# A minibinder against Ribonuclease H, edit by edit

The target was Ribonuclease H: MSDIQIYTDGGCSGNPGPGAWAYIILHGQDRWSASEAAPDTTNNRMELSAVIAALVEVASRPEWASSSLEIYTDSEYVQKGITRWIRAWEANGWRTSNKQPVKNQDLWQRLRQLSSAHPVQWHWLGGHAGHPLNEECDRLVRQAIARQKT

The starting binder had 91 residues: QPLTPTEAIGALFNAGVDILAHGDLSDEQRRELRPLVMRTLLALSWANDKPIQAPAGPPVFEGLTPDEREAQRFDEDGDAERRARKRRRRQ

This is the structural model for those sequences.
């Protein structure tokens, strides 16, 4: 059974404001990374986009079609959406109990669709020191935002 | 009713992912298509969050469950606690 490890991060300079996402994927001795800047976005959208972008990379590799994924994020928004909120959102047609549209529905649906193709274990990196790959994703995000300014 | 830009970009993203995952592509074709699909994700990332400097009115919490209220607070506060955690990790 092949395990794919995925580290993600996203963020903005301001909220809303210029932002970026990044991921690092590990498999065996191999490593892949990407990052991309976006104007006028939010921290939550960038955190979701980081995970989605990594899952697109996984989907594009047929040798990984049946792989298990280990996904690491420090986003409480992603954590709580996945573990608590998304089932109710799906059951209610992506509207809240007071009939408002669920924010970021577009990204939540894509995340659910892509992640459902694999067994996924989520690792929530709340407050832990010693997460060097998540810290590297943070650096990639900051660098991508900085490059956008020029 | 015409598609909004978000709906149109979403359809392009979905088609691209489907082709990457299930299409009969060579390795080179996949390498070339993947960045294009990633660009549609980027377009999605900003289109739905148009920078609405909406006036700060009181949040509407009436009729929401406790989980829905929490999710709405993340939408409004999205950054402060997470940024504080990142500062602590950098130290």

Let's begin with the site. The binder's first two helices lay against a helical face of the target that included I52, V56, R110 and L114. A loop ran past target N98, the third helix met target K80 and W85, and the fourth reached an acidic cluster formed by target D9, E47 and D74. Every structure and outcome here came from computational prediction, and none was confirmed by experiment.

## The second helix and the loops

The first candidate carried A43K, and the modelled interface improved. Neither alanine nor lysine at this second-helix position kept any contact with the target. Elsewhere, binder W46 settled against target A38, while binder N48 lost its hydrogen bond to target D106. These shifts offered no clear explanation for the gain, but K43 was carried forward.

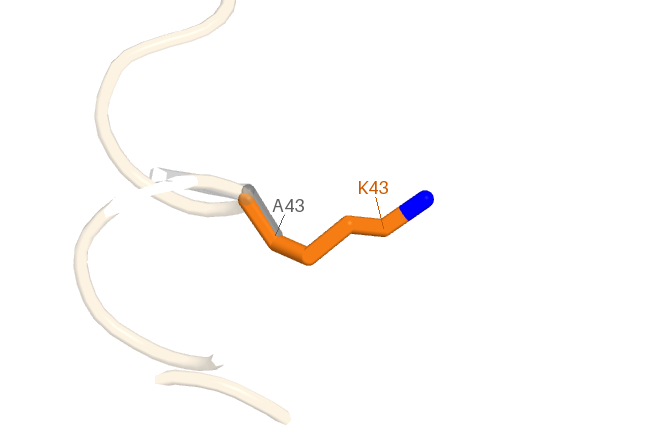
Binder edit A43K, with no target residue near enough to draw; close-ups show old side chains in gray, new ones in orange and target residues in blue. In every panel, a dashed line is a polar contact in that particular model; the text follows the consensus of the predictions, so the two can differ.

Next came L41F, in the same helix, which was predicted to boost binding greatly. The leucine had rested on target I52 and A53, whereas the phenylalanine lay against target D106, L107 and R110. Binder F13 now took up contact with target I52. The larger ring probably reached a surface that leucine could not, including the hydrocarbon stem of the arginine. F41 joined the best design so far.

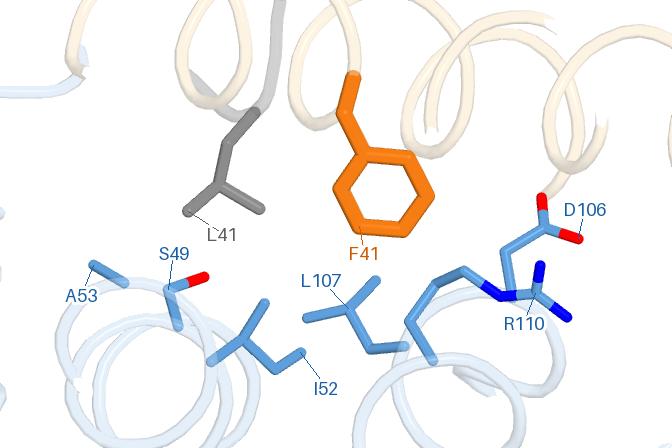
Binder edit L41F among target S49, I52, A53, D106, L107 and R110.

With V60T, in the loop after the second helix, predicted binding was essentially unchanged. Valine had only grazed target N98, and threonine only grazed target N98 and Q100. The two side chains are similar in shape, and the new hydroxyl apparently found no useful partner. Valine stayed.

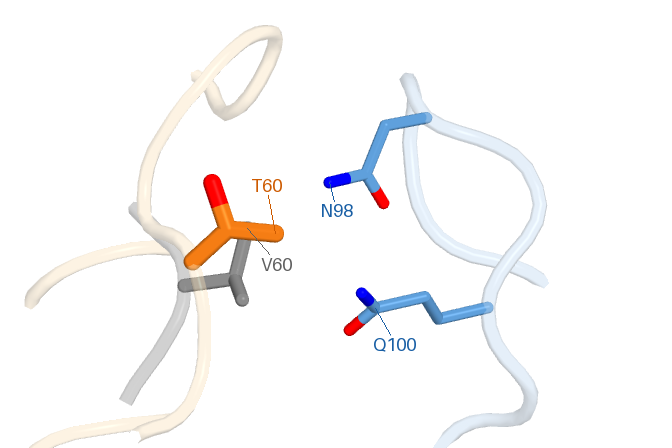
Binder edit V60T beside target N98 and Q100.

A candidate combining D49E, G78D and R82Y left the modelled interface about level. Binder E49 kept the aspartate's hydrogen bond to the backbone of target N104. In the loop before the fourth helix, D78 formed hydrogen bonds with target T42, N43 and N44, where glycine had made little contact. Binder Y82, however, traded the arginine's salt bridges with target D9, E47 and D74 for packing against target G11 and N43. Gains and losses may have cancelled, and none of the edits was kept.

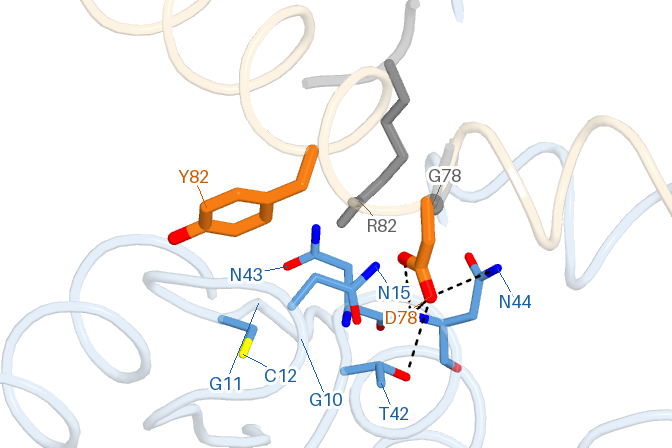
Binder edits R82Y and G78D near target G11, N15, T42, N43 and N44.

Together, P55A, F61W and Q72R were predicted to improve binding. Binder position 55 had no lasting contact before or after, and W61 merely brushed target N98. In the third helix, R72 hydrogen-bonded to target Q100, where glutamine had lacked a partner. Binder Q53 and A56 also engaged target P101, and the backbone of binder V60 bonded to target N98. The connecting stretch seemed better seated on this target loop, although no single edit could be credited. All three were carried forward.

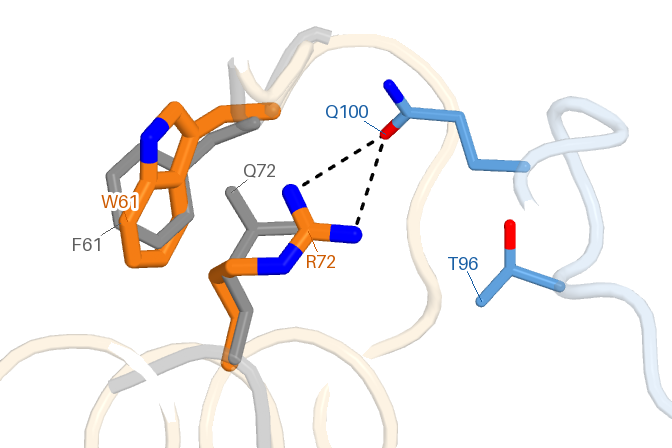
Binder edits Q72R and F61W with target T96 and Q100.

## The first two helices and their polar surroundings

V17Y, in the first helix, made no appreciable difference to predicted binding. Valine had sat at the fringe of target V56, A59 and L114, and tyrosine pressed more fully against the latter two. Meanwhile, binder F13 lost contact with target I52, so the added bulk may simply have redistributed the packing. The edit was set aside.

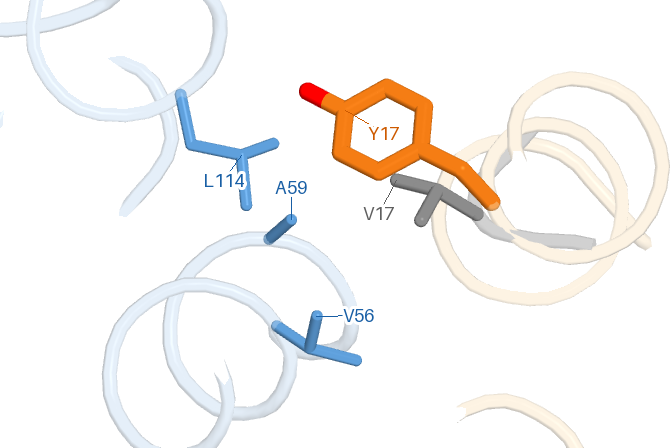
Binder edit V17Y with target V56, A59 and L114.

With N48L, in the second helix, the modelled interface deteriorated sharply. The asparagine had touched target D106 only lightly in the best design so far, though it had hydrogen-bonded there in the starting design. Leucine held no contact, the binder shifted, and its F13 came away from target I52, V56 and R110. A nonpolar group may have been unwelcome beside the aspartate, but so light a contact did not fully explain the loss. N48 remained.

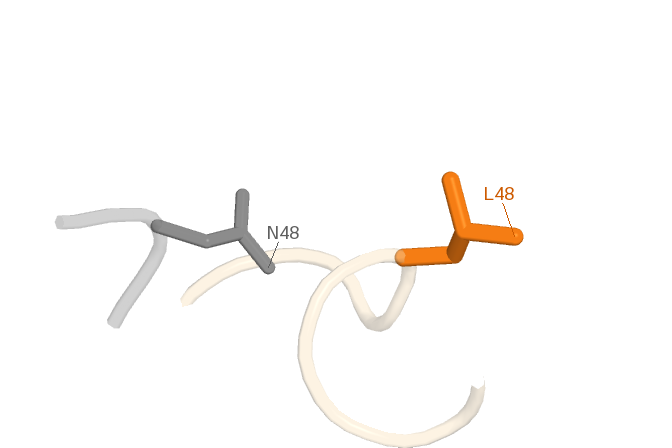
Binder edit N48L, with no target residue close enough to show.

The candidate carrying W46Q was predicted to bind more weakly. This second-helix tryptophan had spread across target D40, T42 and R45, hydrogen-bonding to both the side chain and the backbone of D40. Glutamine preserved only the backbone bond and the contact with R45, and the salt bridge from binder K50 to target D40 also disappeared. The broad indole likely supplied coverage that a slender amide could not, and it was retained.

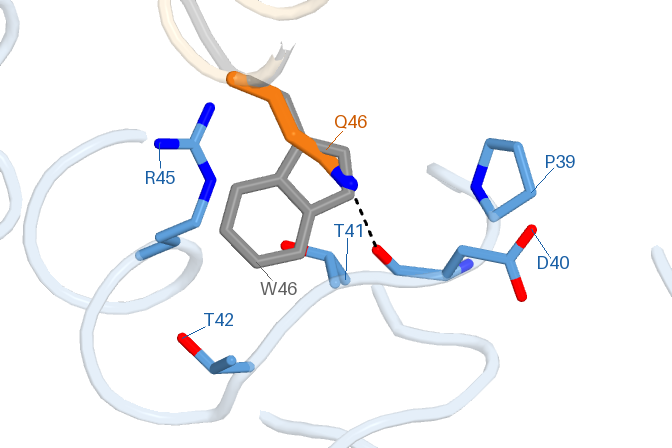
Binder edit W46Q beside target P39, D40, T41, T42 and R45.

Earlier in that helix, R34N left predicted binding about where it was. Arginine had lain along target V56, E57 and S60, with a salt bridge to E57 and a hydrogen bond to S60. Asparagine offered just a hydrogen bond to E57, but it also removed a positive charge from the vicinity of target R61. That relief perhaps offset the lost contacts. The best design so far kept R34.

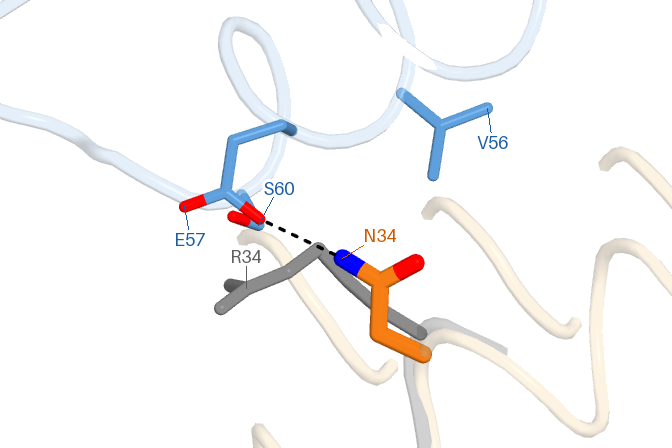
Binder edit R34N facing target V56, E57 and S60.

## Charged contacts on the second and third helices

E70M, in the third helix, was predicted to impair binding. Glutamate had rested against target K80 and W85 and formed a salt bridge with the lysine. Methionine touched both, as well as target R84, but could not pair with a charge. Binder contacts with target N98 and P101 also fell away. This basic patch appeared to prefer an acidic partner to extra nonpolar surface, and E70 stayed.

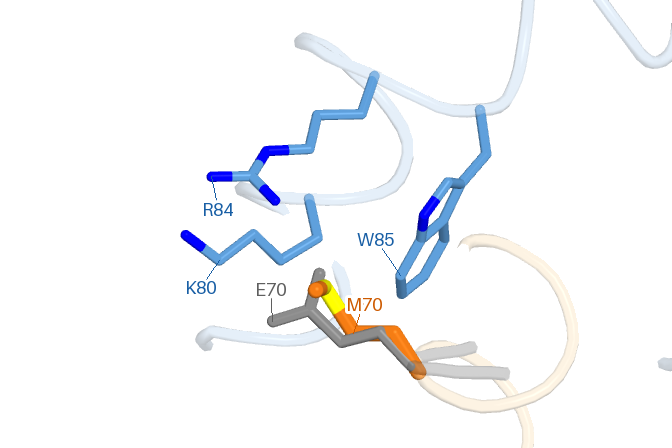
Binder edit E70M with target K80, R84 and W85.

When R34E, R39A and L42H were made together in the second helix, the modelled interface deteriorated severely. Binder E34 put a negative charge beside target E57, replacing attraction with likely repulsion. A39 gave up the arginine's salt bridge to target E36, and H42 lay against that glutamate, whereas leucine had touched target S49. The binder also moved on the target. Since asparagine had been tolerated at binder position 34, losing that arginine alone seemed an insufficient explanation. Charge reversal or either accompanying edit could have mattered, and all were dropped.

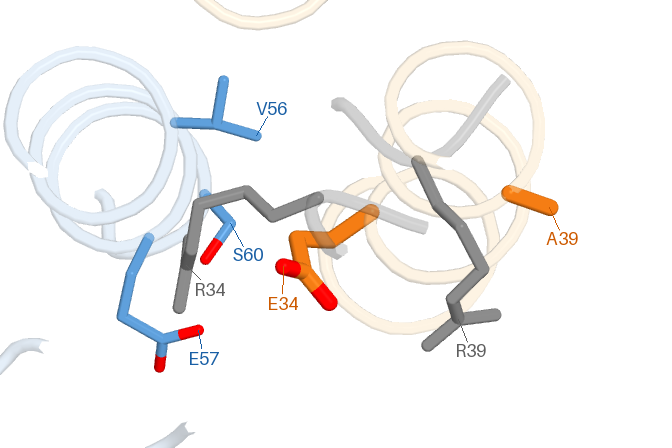
Binder edits R34E and R39A, shown with target V56, E57 and S60.

## The helical face around target R110

The first-helix combination G10Y, F13A and A21Y was predicted to diminish binding drastically. Binder F13 had nestled among target I52, V56, R110 and L114. Binder G10 had skimmed target R110, and binder A21 had skimmed target A59, S60 and P62. After the edits, the binder could not be placed reliably, so there were no new contacts to interpret. Removing the central ring, crowding the small positions with tyrosines, or both could have been responsible. The candidate was discarded.

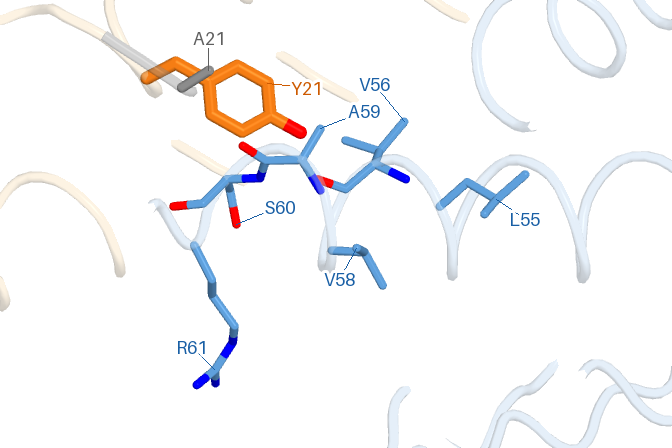
Binder edit A21Y, laid onto the earlier design's pose, near target V56, A59, S60 and R61.

With F41I, the binder was predicted to bind far more weakly. Phenylalanine's contacts with target D106, L107 and R110 vanished, and isoleucine established nothing in their place. Binder S45 also lost its hydrogen bond to target R45. Recall that leucine, too, had fared much worse than phenylalanine here. Hydrophobicity alone therefore seemed inadequate, with the ring's reach and flat shape the likely difference. F41 was kept.

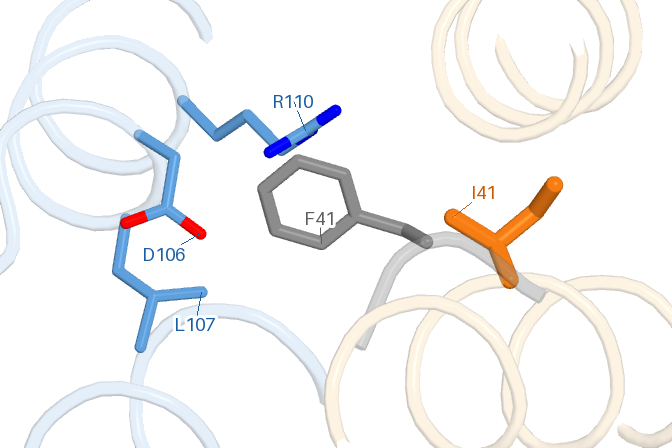
Binder edit F41I with target D106, L107 and R110.

## The polar rim and the acidic cluster

Q53V, D67V and R89I, introduced together, were predicted to impair binding. At the end of the second helix, V53 lost the glutamine's hydrogen bond to the backbone of target P101 and its contact with target K103. In the third, V67 still touched target W85 but lacked the salt bridge to target R84. In the fourth, I89 lost the arginine's hold on target H128 and G130. Each edit removed a polar interaction without adding packing, though their shares of the loss could not be separated. None was adopted.

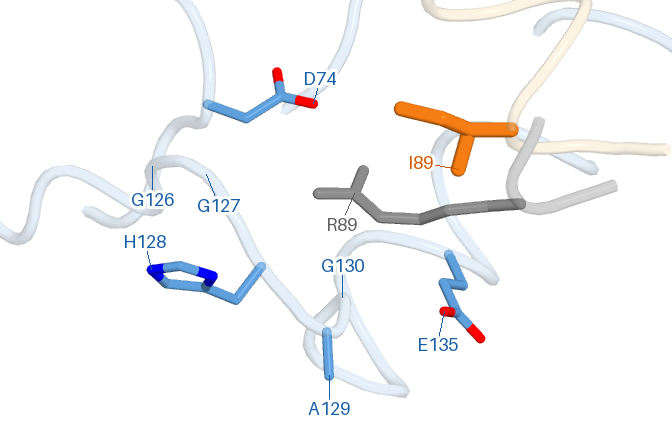
Binder edit R89I near target D74, H128, G130 and E135.

The modelled interface held roughly steady with A21S. Where this first-helix alanine had made only glancing contact, serine hydrogen-bonded to the backbone of target A59. Farther away, binder Q53 lost its bond to target P101. A hydrogen bond at an interface's edge competes with water and often adds little, which may have applied here. Alanine stayed.

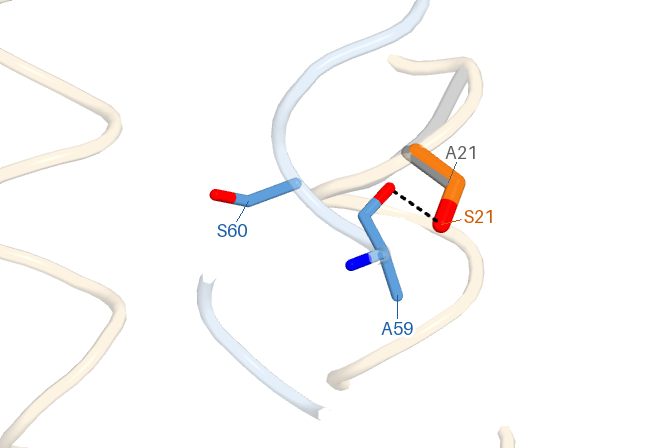
Binder edit A21S next to target A59 and S60.

The candidate with N14D, K43A and R82P was predicted to bind much more weakly. Binder D14 exchanged a hydrogen bond to target Q113 for a salt bridge with target R110, while K43A undid the earlier edit at a position still without steady contact. Binder P82 abandoned the salt bridges to target D9, E47 and D74 and scarcely reached target N15, and the binder's placement changed. Proline both removed a charge and could have distorted the fourth helix, making it a plausible cause, but it was never tried alone. These edits were not retained.

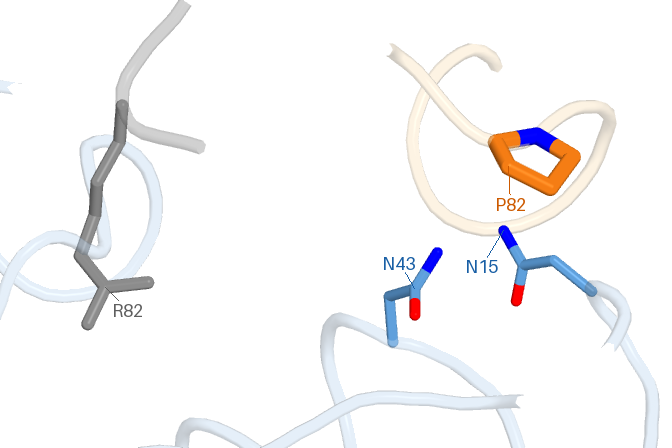
Binder edit R82P with target N15 and N43.

## The interface as a whole

The best design overall carried L41F, A43K, P55A, F61W and Q72R. It had a confidently modelled interface and was predicted to bind far more tightly than the starting binder.

Its sequence was: QPLTPTEAIGALFNAGVDILAHGDLSDEQRRELRPLVMRTFLKLSWANDKPIQAAAGPPVWEGLTPDEREARRFDEDGDAERRARKRRRRQ

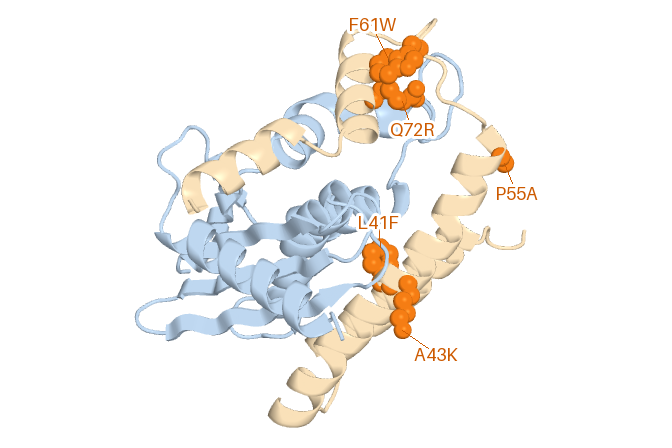
The whole final complex, with the target in pale blue, the binder in pale orange and side chains that differ from the start as orange spheres.

So what did this target want from a binder? Most clearly, the predictions favored aromatic side chains on the second helix: phenylalanine at binder position 41, against target L107 and R110, and tryptophan at 46, over target D40 and R45. They also favored a polar asparagine at binder position 48, near target D106, and an acidic residue at 70, facing target K80.

Less directly, the combined edits suggested keeping a large hydrophobic residue at binder position 13 and an arginine at 82 for the target's acidic cluster. They also supported hydrogen-bonding side chains at binder positions 53 and 72, along target P101 and Q100. Lysine at binder position 43 was favored without an evident contact.

The predictions argued against leucine or isoleucine at binder position 41 and against replacing polar partners with nonpolar ones. More tentatively, they discouraged an acid opposite target E57 and a proline in the binder's fourth helix. Added bulk or a hydroxyl at the margins, as tried at binder positions 17, 21 and 60, brought no predicted benefit.